The target is a carrier domain-containing protein from Gammaproteobacteria.

Target sequence: MTQLNAILVANKIKEIISERLDLDIPISGINETAGLASEVGVDSIGFIELKFQCEEEFKIQIDEEEFVPEHFFSVHTLSSFIIEKSGALQQ

Starting minibinder sequence: RKKKKEERRRALRYLRRFLARAENVENPDEFRELAEEFLEEAKRSKDLSDRVVRDIRSSLRFLFWYWIYVKR

Here is the predicted structure of the unmutated complex.
């Protein structure tokens, strides 16, 4: 993708959470602003898998300083970070 | 592609072992000490590439922040 859309990124993140993290939660049950740990139920290993899936899906590398709770708080904060990272990366 | 997926699977398997050893950790100094020991074990393993070791280090830092700010 040469240009990422916030809606598309957020929906893809919900898909990863729903289908790839073994959480038994439908995409429709994931509120974009809900805390991923506190409300959605992503556990510690789940966050690491989520990071890997995002790197693969969005073709980015999430640096050590970027893998922080502030970026991974919710679908909204994570999608914002991914969009900013992808724009800075430039192909 | 298969190499990246296998390396990620090794990292996850390694981190699950860390979490099992850390189950009864009660304070941040103990957590840091165990994580450092675990990282040093990973560095000495010739079966783990430099990339996998870096992913493990990054994940251990995240797990510390998770434990501090998200725990109870």

All structures and effects on binding described here are computed predictions, not measurements.

What happens when the binder takes two substitutions, leucine 12 to isoleucine and phenylalanine 62 to leucine? Leu12, in its first helix, rests on target Ile48 and Phe52, while Phe62, in its third, covers target Phe47, Phe67, Val68, Pro69 and Phe72. Predicted binding is far weaker. Ile12 keeps the same partners, but Leu62 leaves Val68, Pro69 and Phe72 and meets Lys51, which loses its salt bridge to binder Asp55. Poorer coverage of this hydrophobic patch is a likely cause.

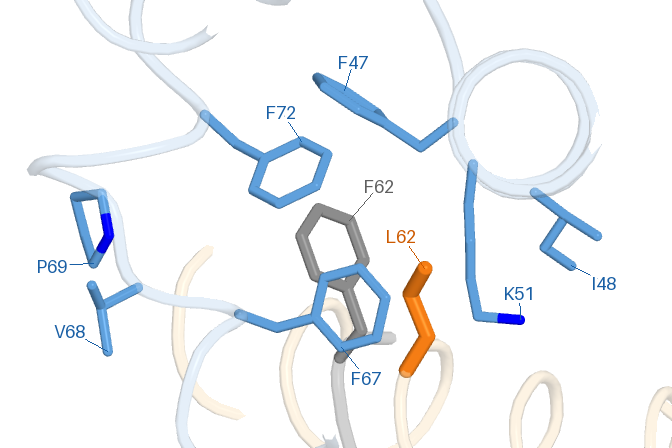
Phenylalanine 62 to leucine near target Phe47, Phe67 and Pro69, with the old side chain gray, the new one orange and target residues blue. Dashes in these pictures mark polar contacts in a single prediction; the text goes by what most predictions agree on, which may be fewer bonds.

How does the binder fare with leucine 12 to tyrosine and leucine 63 to asparagine? Both leucines touch target Ile48, with Leu12 also on Phe52 and Leu63 on Ser44. The pair is predicted to destabilize the complex greatly. No reliable bound arrangement emerges, so contacts cannot explain the result, though burying a polar asparagine could be costly.

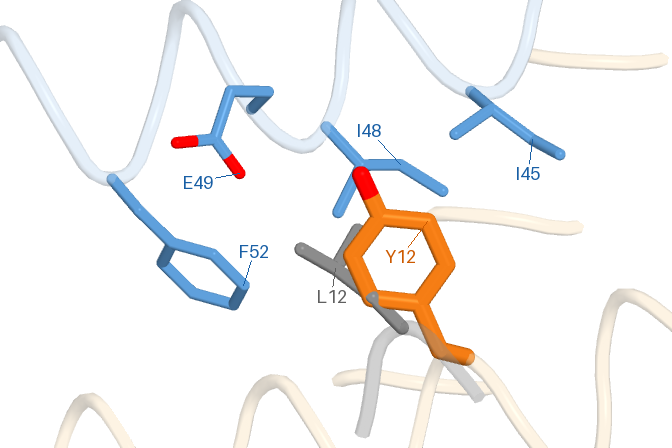
Leucine 12 to tyrosine beside target Ile48 and Phe52.

What about alanine 11 to threonine with phenylalanine 62 to methionine? Binder Ala11 only grazes target Phe52, and Phe62 lies in the patch around target Phe67. This design comes out ahead in the prediction, and both substitutions carry forward. Thr11 now packs against Phe52, while Met62 holds Phe67, Val68 and Pro69 without Phe47 or Phe72. The larger threonine may fill a gap, or flexible methionine may fit more comfortably.

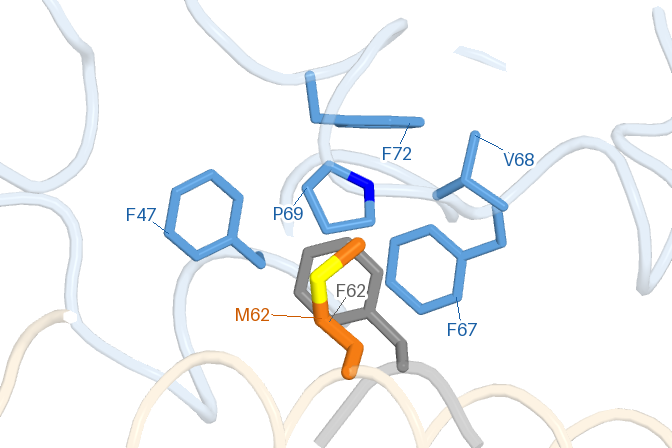
Phenylalanine 62 to methionine among target Phe67, Val68 and Pro69.

What follows from serine 58 to aspartate and leucine 63 to arginine? In the best design so far, Ser58 sits against target Glu64 and Leu63 against target Ser44. Predicted affinity falls sharply. The binder's placement is too uncertain to read contacts from, but aspartate could repel Glu64, and arginine brings a charge to a position that may need to stay nonpolar.

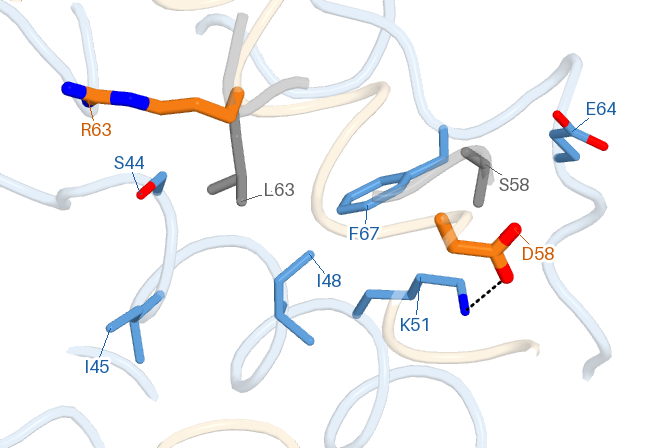
Serine 58 to aspartate and leucine 63 to arginine, with target Ser44, Ile48 and Glu64.

What if leucine 12 to tyrosine is paired with valine 70 to isoleucine? Binder Leu12 touches target Ile48 and Phe52, and Val70 touches target Ala37. Predicted binding is weaker. Ile70 stays on Ala37, while Tyr12 adds packing on target Ile45 and Glu49 and hydrogen bonds to the latter. Binder Arg16 loses Ile45, so the ring may crowd its neighbor, and the extra contacts bring no net benefit.

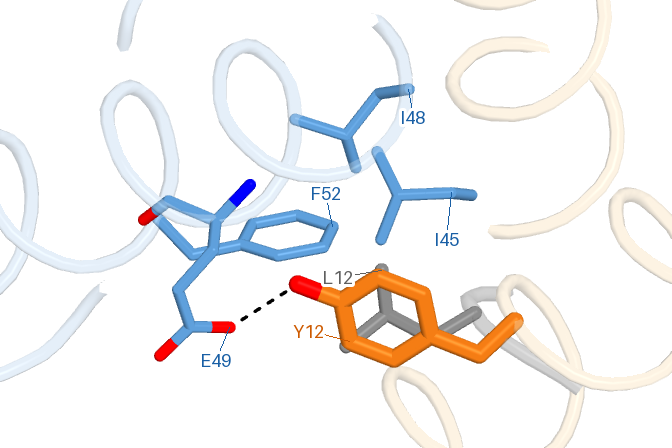
Leucine 12 to tyrosine with target Ile45, Ile48, Glu49 and Phe52.

What do arginine 54 to glutamate and arginine 57 to aspartate do in the binder's third helix? Arg54 brushes target Glu64, and Arg57 forms a salt bridge with it. The reversals are predicted to destabilize the complex. Glu54 remains marginal and Asp57 has no lasting contact, suggesting a cost from replacing attraction to Glu64 with like charges.

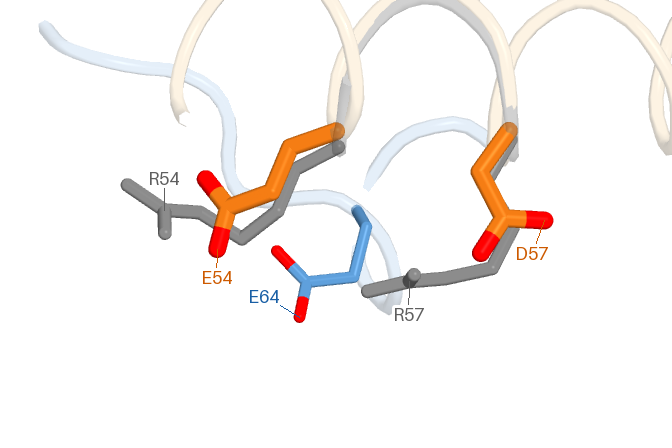
Arginine 57 to aspartate and arginine 54 to glutamate near target Glu64.

How does the next round, arginine 8 to lysine with tryptophan 65 to tyrosine, turn out? Binder Arg8 lies on target Phe52 and bridges to Glu55 and Glu56, while Trp65 rests on target Pro69. The design comes out far behind in the prediction. The packing partners remain, but Lys8 makes neither salt bridge. Arginine's reach and broad charged tip may matter, as may tryptophan's larger ring.

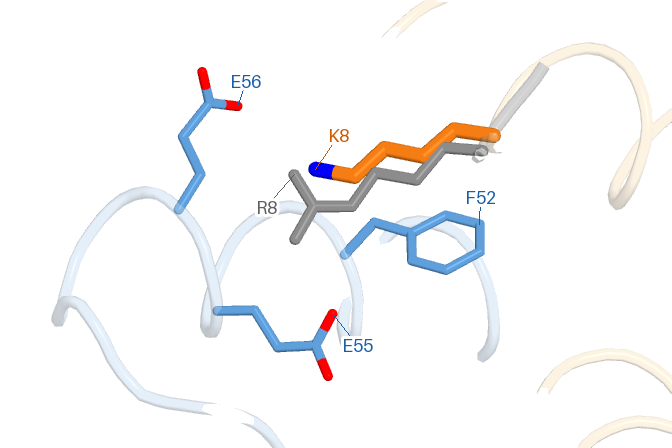
Arginine 8 to lysine beside target Phe52, Glu55 and Glu56.

What comes of leucine 15 to histidine and methionine 62 to glutamine? Binder Leu15 contacts target Ile48, and Met62 contacts target Phe67, Val68 and Pro69. Predicted affinity drops steeply. His15 adds target Ile45 and a hydrogen bond to Ser44, but Gln62 retains only Phe67, and binder Tyr66 and Val70 lose earlier contacts. Polar groups probably suit these greasy surfaces poorly.

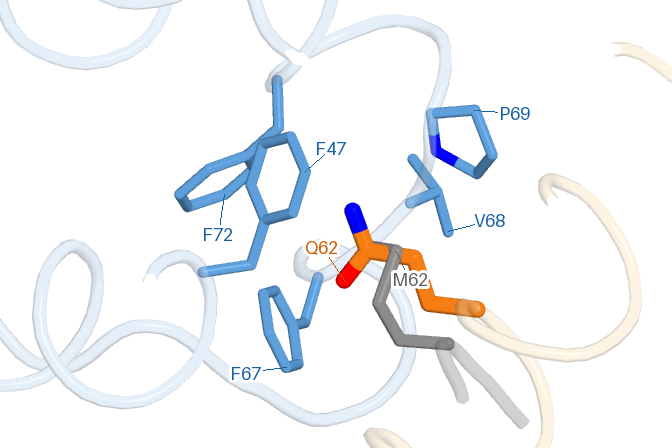
Methionine 62 to glutamine near target Phe67, Val68 and Pro69.

Where do tyrosine 66 to tryptophan and valine 70 to glutamine leave the binder? Tyr66 packs against target Asp43, Ser44 and Phe47, and Val70 against target Ala37. They leave it with weaker predicted binding. Trp66 keeps those partners and hydrogen bonds to the backbone of target Val42, but Gln70 lets go of Ala37. Binder Tyr69 moves onto that alanine, perhaps an imperfect replacement for valine.

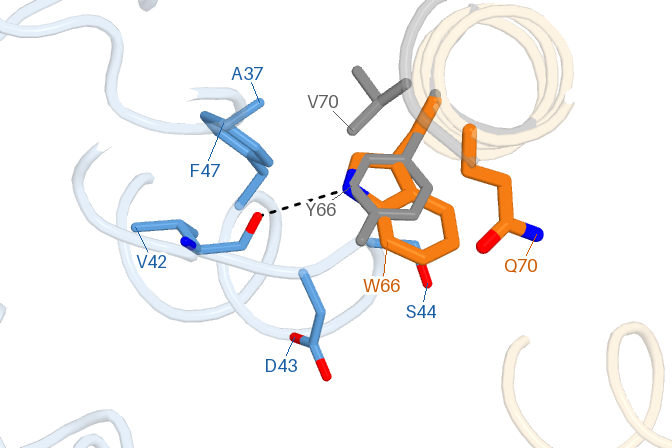
Tyrosine 66 to tryptophan and valine 70 to glutamine, with target Ala37, Val42 and Phe47.

What is the effect of lysine 4 to arginine and arginine 10 to leucine? Neither of these residues in the binder's first helix has a consistent target contact. Predicted affinity rises, and both substitutions join the best design so far. Arg4 forms a salt bridge with target Glu55, and binder Trp65 gains target Ala37. The bridge is a plausible reason, although Leu10, still away from the target, could help indirectly.

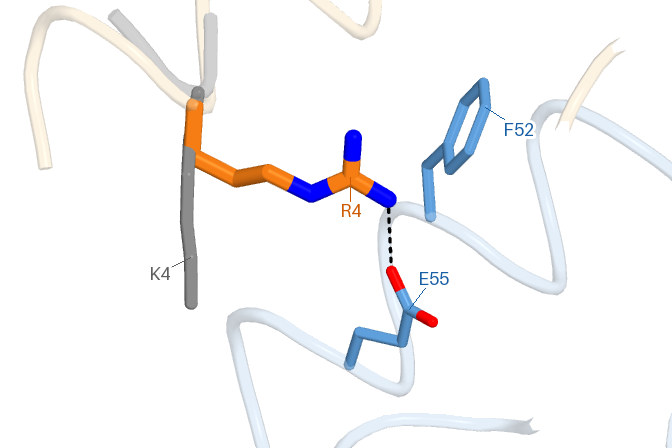
Lysine 4 to arginine near target Phe52 and Glu55.

What happens with arginine 16 to lysine and arginine 57 to glutamine? Binder Arg16 leans on target Ile45, and Arg57 pairs with target Glu64. The design comes out behind in the prediction. Lys16 still reaches Ile45, but neutral Gln57 loses Glu64. As with aspartate at this position, the missing salt bridge may be responsible.

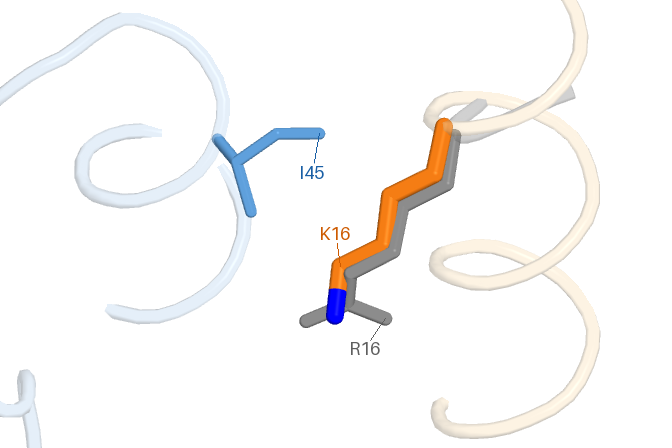
Arginine 16 to lysine beside target Ile45.

How about methionine 62 to tyrosine with tryptophan 65 to glycine? Binder Met62 touches target Phe67, Val68 and Pro69, and Trp65 now spans target Ala37, Phe47 and Pro69. Predicted binding is much weaker. Tyr62 covers the same residues as the original phenylalanine, but Gly65 scarcely reaches Pro69. Glycine removes a broad packing surface and tends to loosen helices, so the tyrosine need not be at fault.

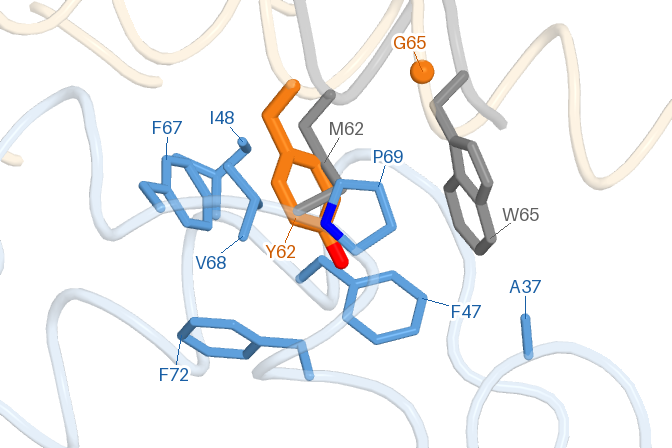
Methionine 62 to tyrosine and tryptophan 65 to glycine, with target Ala37, Phe47, Phe67 and Pro69.

What results from leucine 19 to threonine and arginine 61 to asparagine? Binder Leu19 sits on target Ile45, while Arg61 hydrogen bonds to the backbone of target Glu64. Together they are predicted to destabilize the complex. Thr19 keeps its contact, though with less nonpolar surface, and Asn61 seems too short to hold Glu64. Either could contribute.

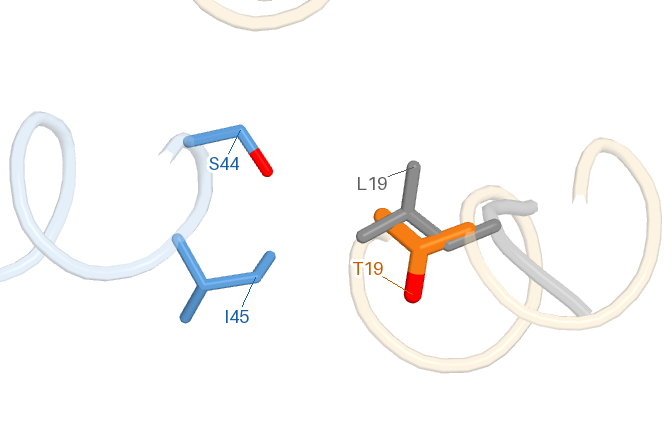
Leucine 19 to threonine near target Ser44 and Ile45.

How does the binder respond to arginine 57 to alanine and methionine 62 to isoleucine? Arg57 bridges to target Glu64, and Met62 extends across target Phe67, Val68 and Pro69. Predicted affinity falls a long way. Ala57 loses Glu64, and Ile62 trades Val68 and Pro69 for target Ile48 and Lys51. Binder Asp55 loses its bridge to Lys51, as it did with leucine at 62, suggesting that these branched side chains disturb the neighboring interface.

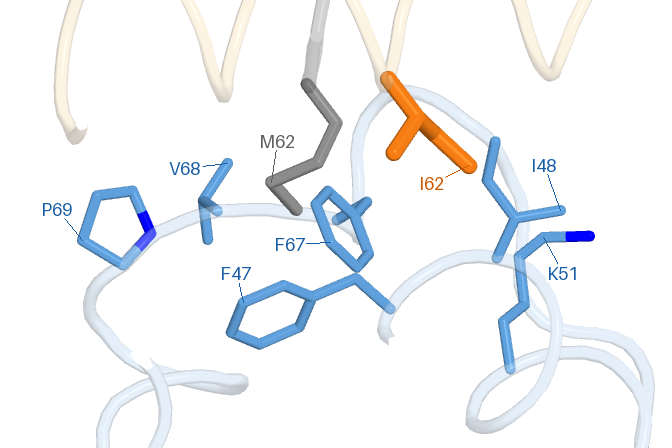
Methionine 62 to isoleucine among target Ile48, Lys51, Phe67 and Pro69.

And when methionine 62 to isoleucine accompanies arginine 8 to valine? Binder Met62 again starts on target Phe67, Val68 and Pro69, with Arg8 on target Phe52 and bridged to Glu55. The prediction puts this design far behind. Val8 keeps Phe52 but cannot form a salt bridge, and Ile62 makes the same shift, again with loss of the Asp55 bridge. The repetition points toward isoleucine, though it is never tested alone.

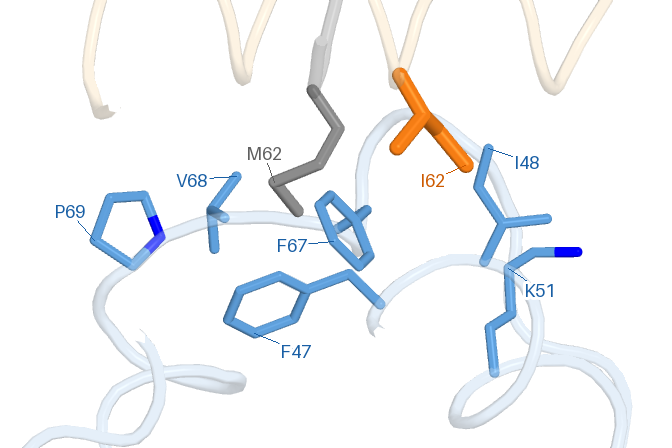
Methionine 62 to isoleucine with target Phe47, Lys51, Val68 and Pro69.

What do arginine 51 to glutamine and leucine 63 to methionine bring? Binder Arg51 packs against and hydrogen bonds to target Gln61, and Leu63 touches target Ser44. Predicted binding is essentially unchanged, and neither substitution is kept. Gln51 preserves the hydrogen bond without the packing, while Met63 adds target Ile45 and Ile48. Both may be tolerated because they retain the relevant chemistry, or their effects may cancel.

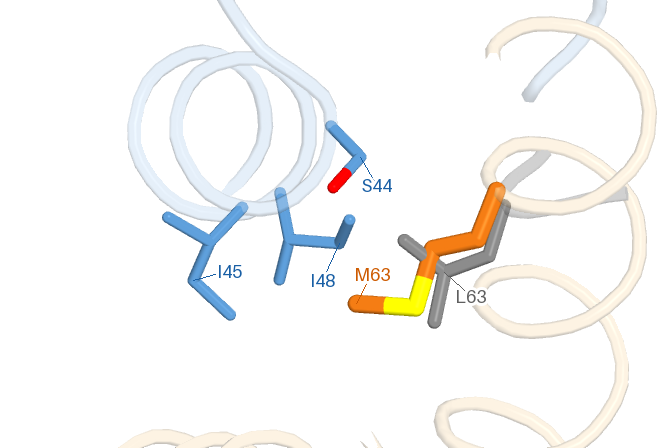
Leucine 63 to methionine beside target Ser44, Ile45 and Ile48.

What happens with arginine 1 to serine and leucine 15 to alanine? Arg1, at the binder's tip, has no stable target contact, and Leu15 rests on target Ile48. The pair is predicted to stabilize the complex, and both are kept. Ser1 stays free, and Ala15 only skims target Ile45 and Ile48. Binder Arg8 gains a salt bridge to target Glu49, and Arg4 gains packing on Phe52, despite nearing the like charge of Lys51. A smaller residue at 15 may let the helix settle differently, though the serine's share is unknown.

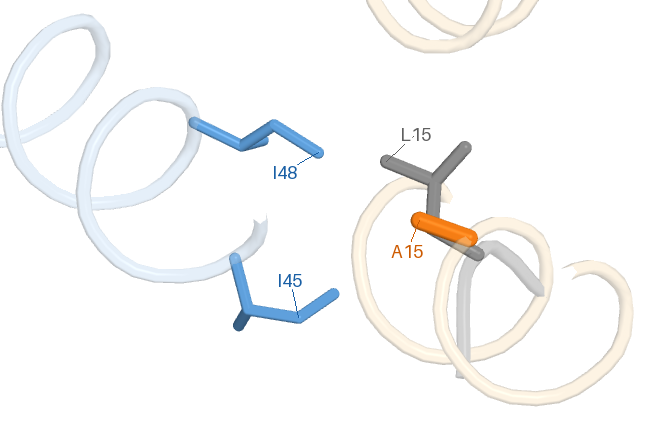
Leucine 15 to alanine near target Ile45 and Ile48.

Which design is best overall? It is this one, carrying Ser1, Arg4, Leu10, Thr11, Ala15 and Met62. Its predicted binding is far stronger than the starting design's, and its interface is modelled with confidence.

Final sequence: SKKRKEERRLTLRYARRFLARAENVENPDEFRELAEEFLEEAKRSKDLSDRVVRDIRSSLRMLFWYWIYVKR

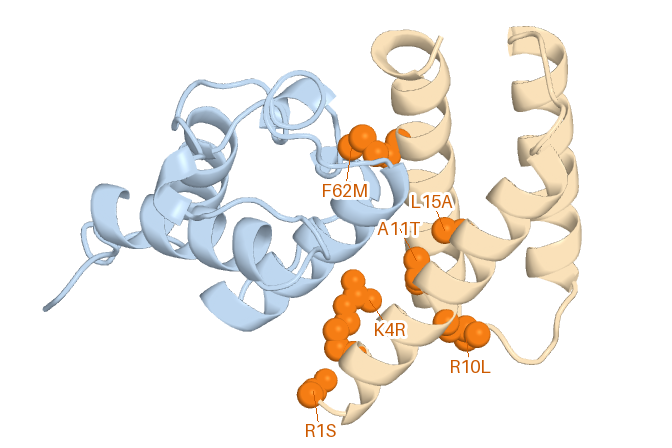
The whole final complex, with the target pale blue, the binder pale orange and side chains that differ from the start as orange spheres.

What does this target want from a binder? Since every round pairs two substitutions, preferences at single positions are inferences. The predictions favor nonpolar packing flanked by well-placed charges. In the first helix, binder Thr11, Leu12 and Leu19 cover target Phe52, Ile48 and Ile45, with room for a small residue at 15. In the third, they favor Met62 across target Phe67, Val68 and Pro69, leucine or methionine at 63, a large Trp65 on Pro69 and Ala37, Tyr66 by Asp43 and Ser44, and Val70 on Ala37.

Around this core, the predictions favor binder arginines at 4 and 8 facing target Glu55 and Glu49, arginines at 57 and 61 facing Glu64, and Asp55 paired with target Lys51. They disfavor designs with acidic residues near Glu64, leucine, isoleucine or glutamine at 62, asparagine or arginine at 63, tyrosine at 12 or glycine at 65.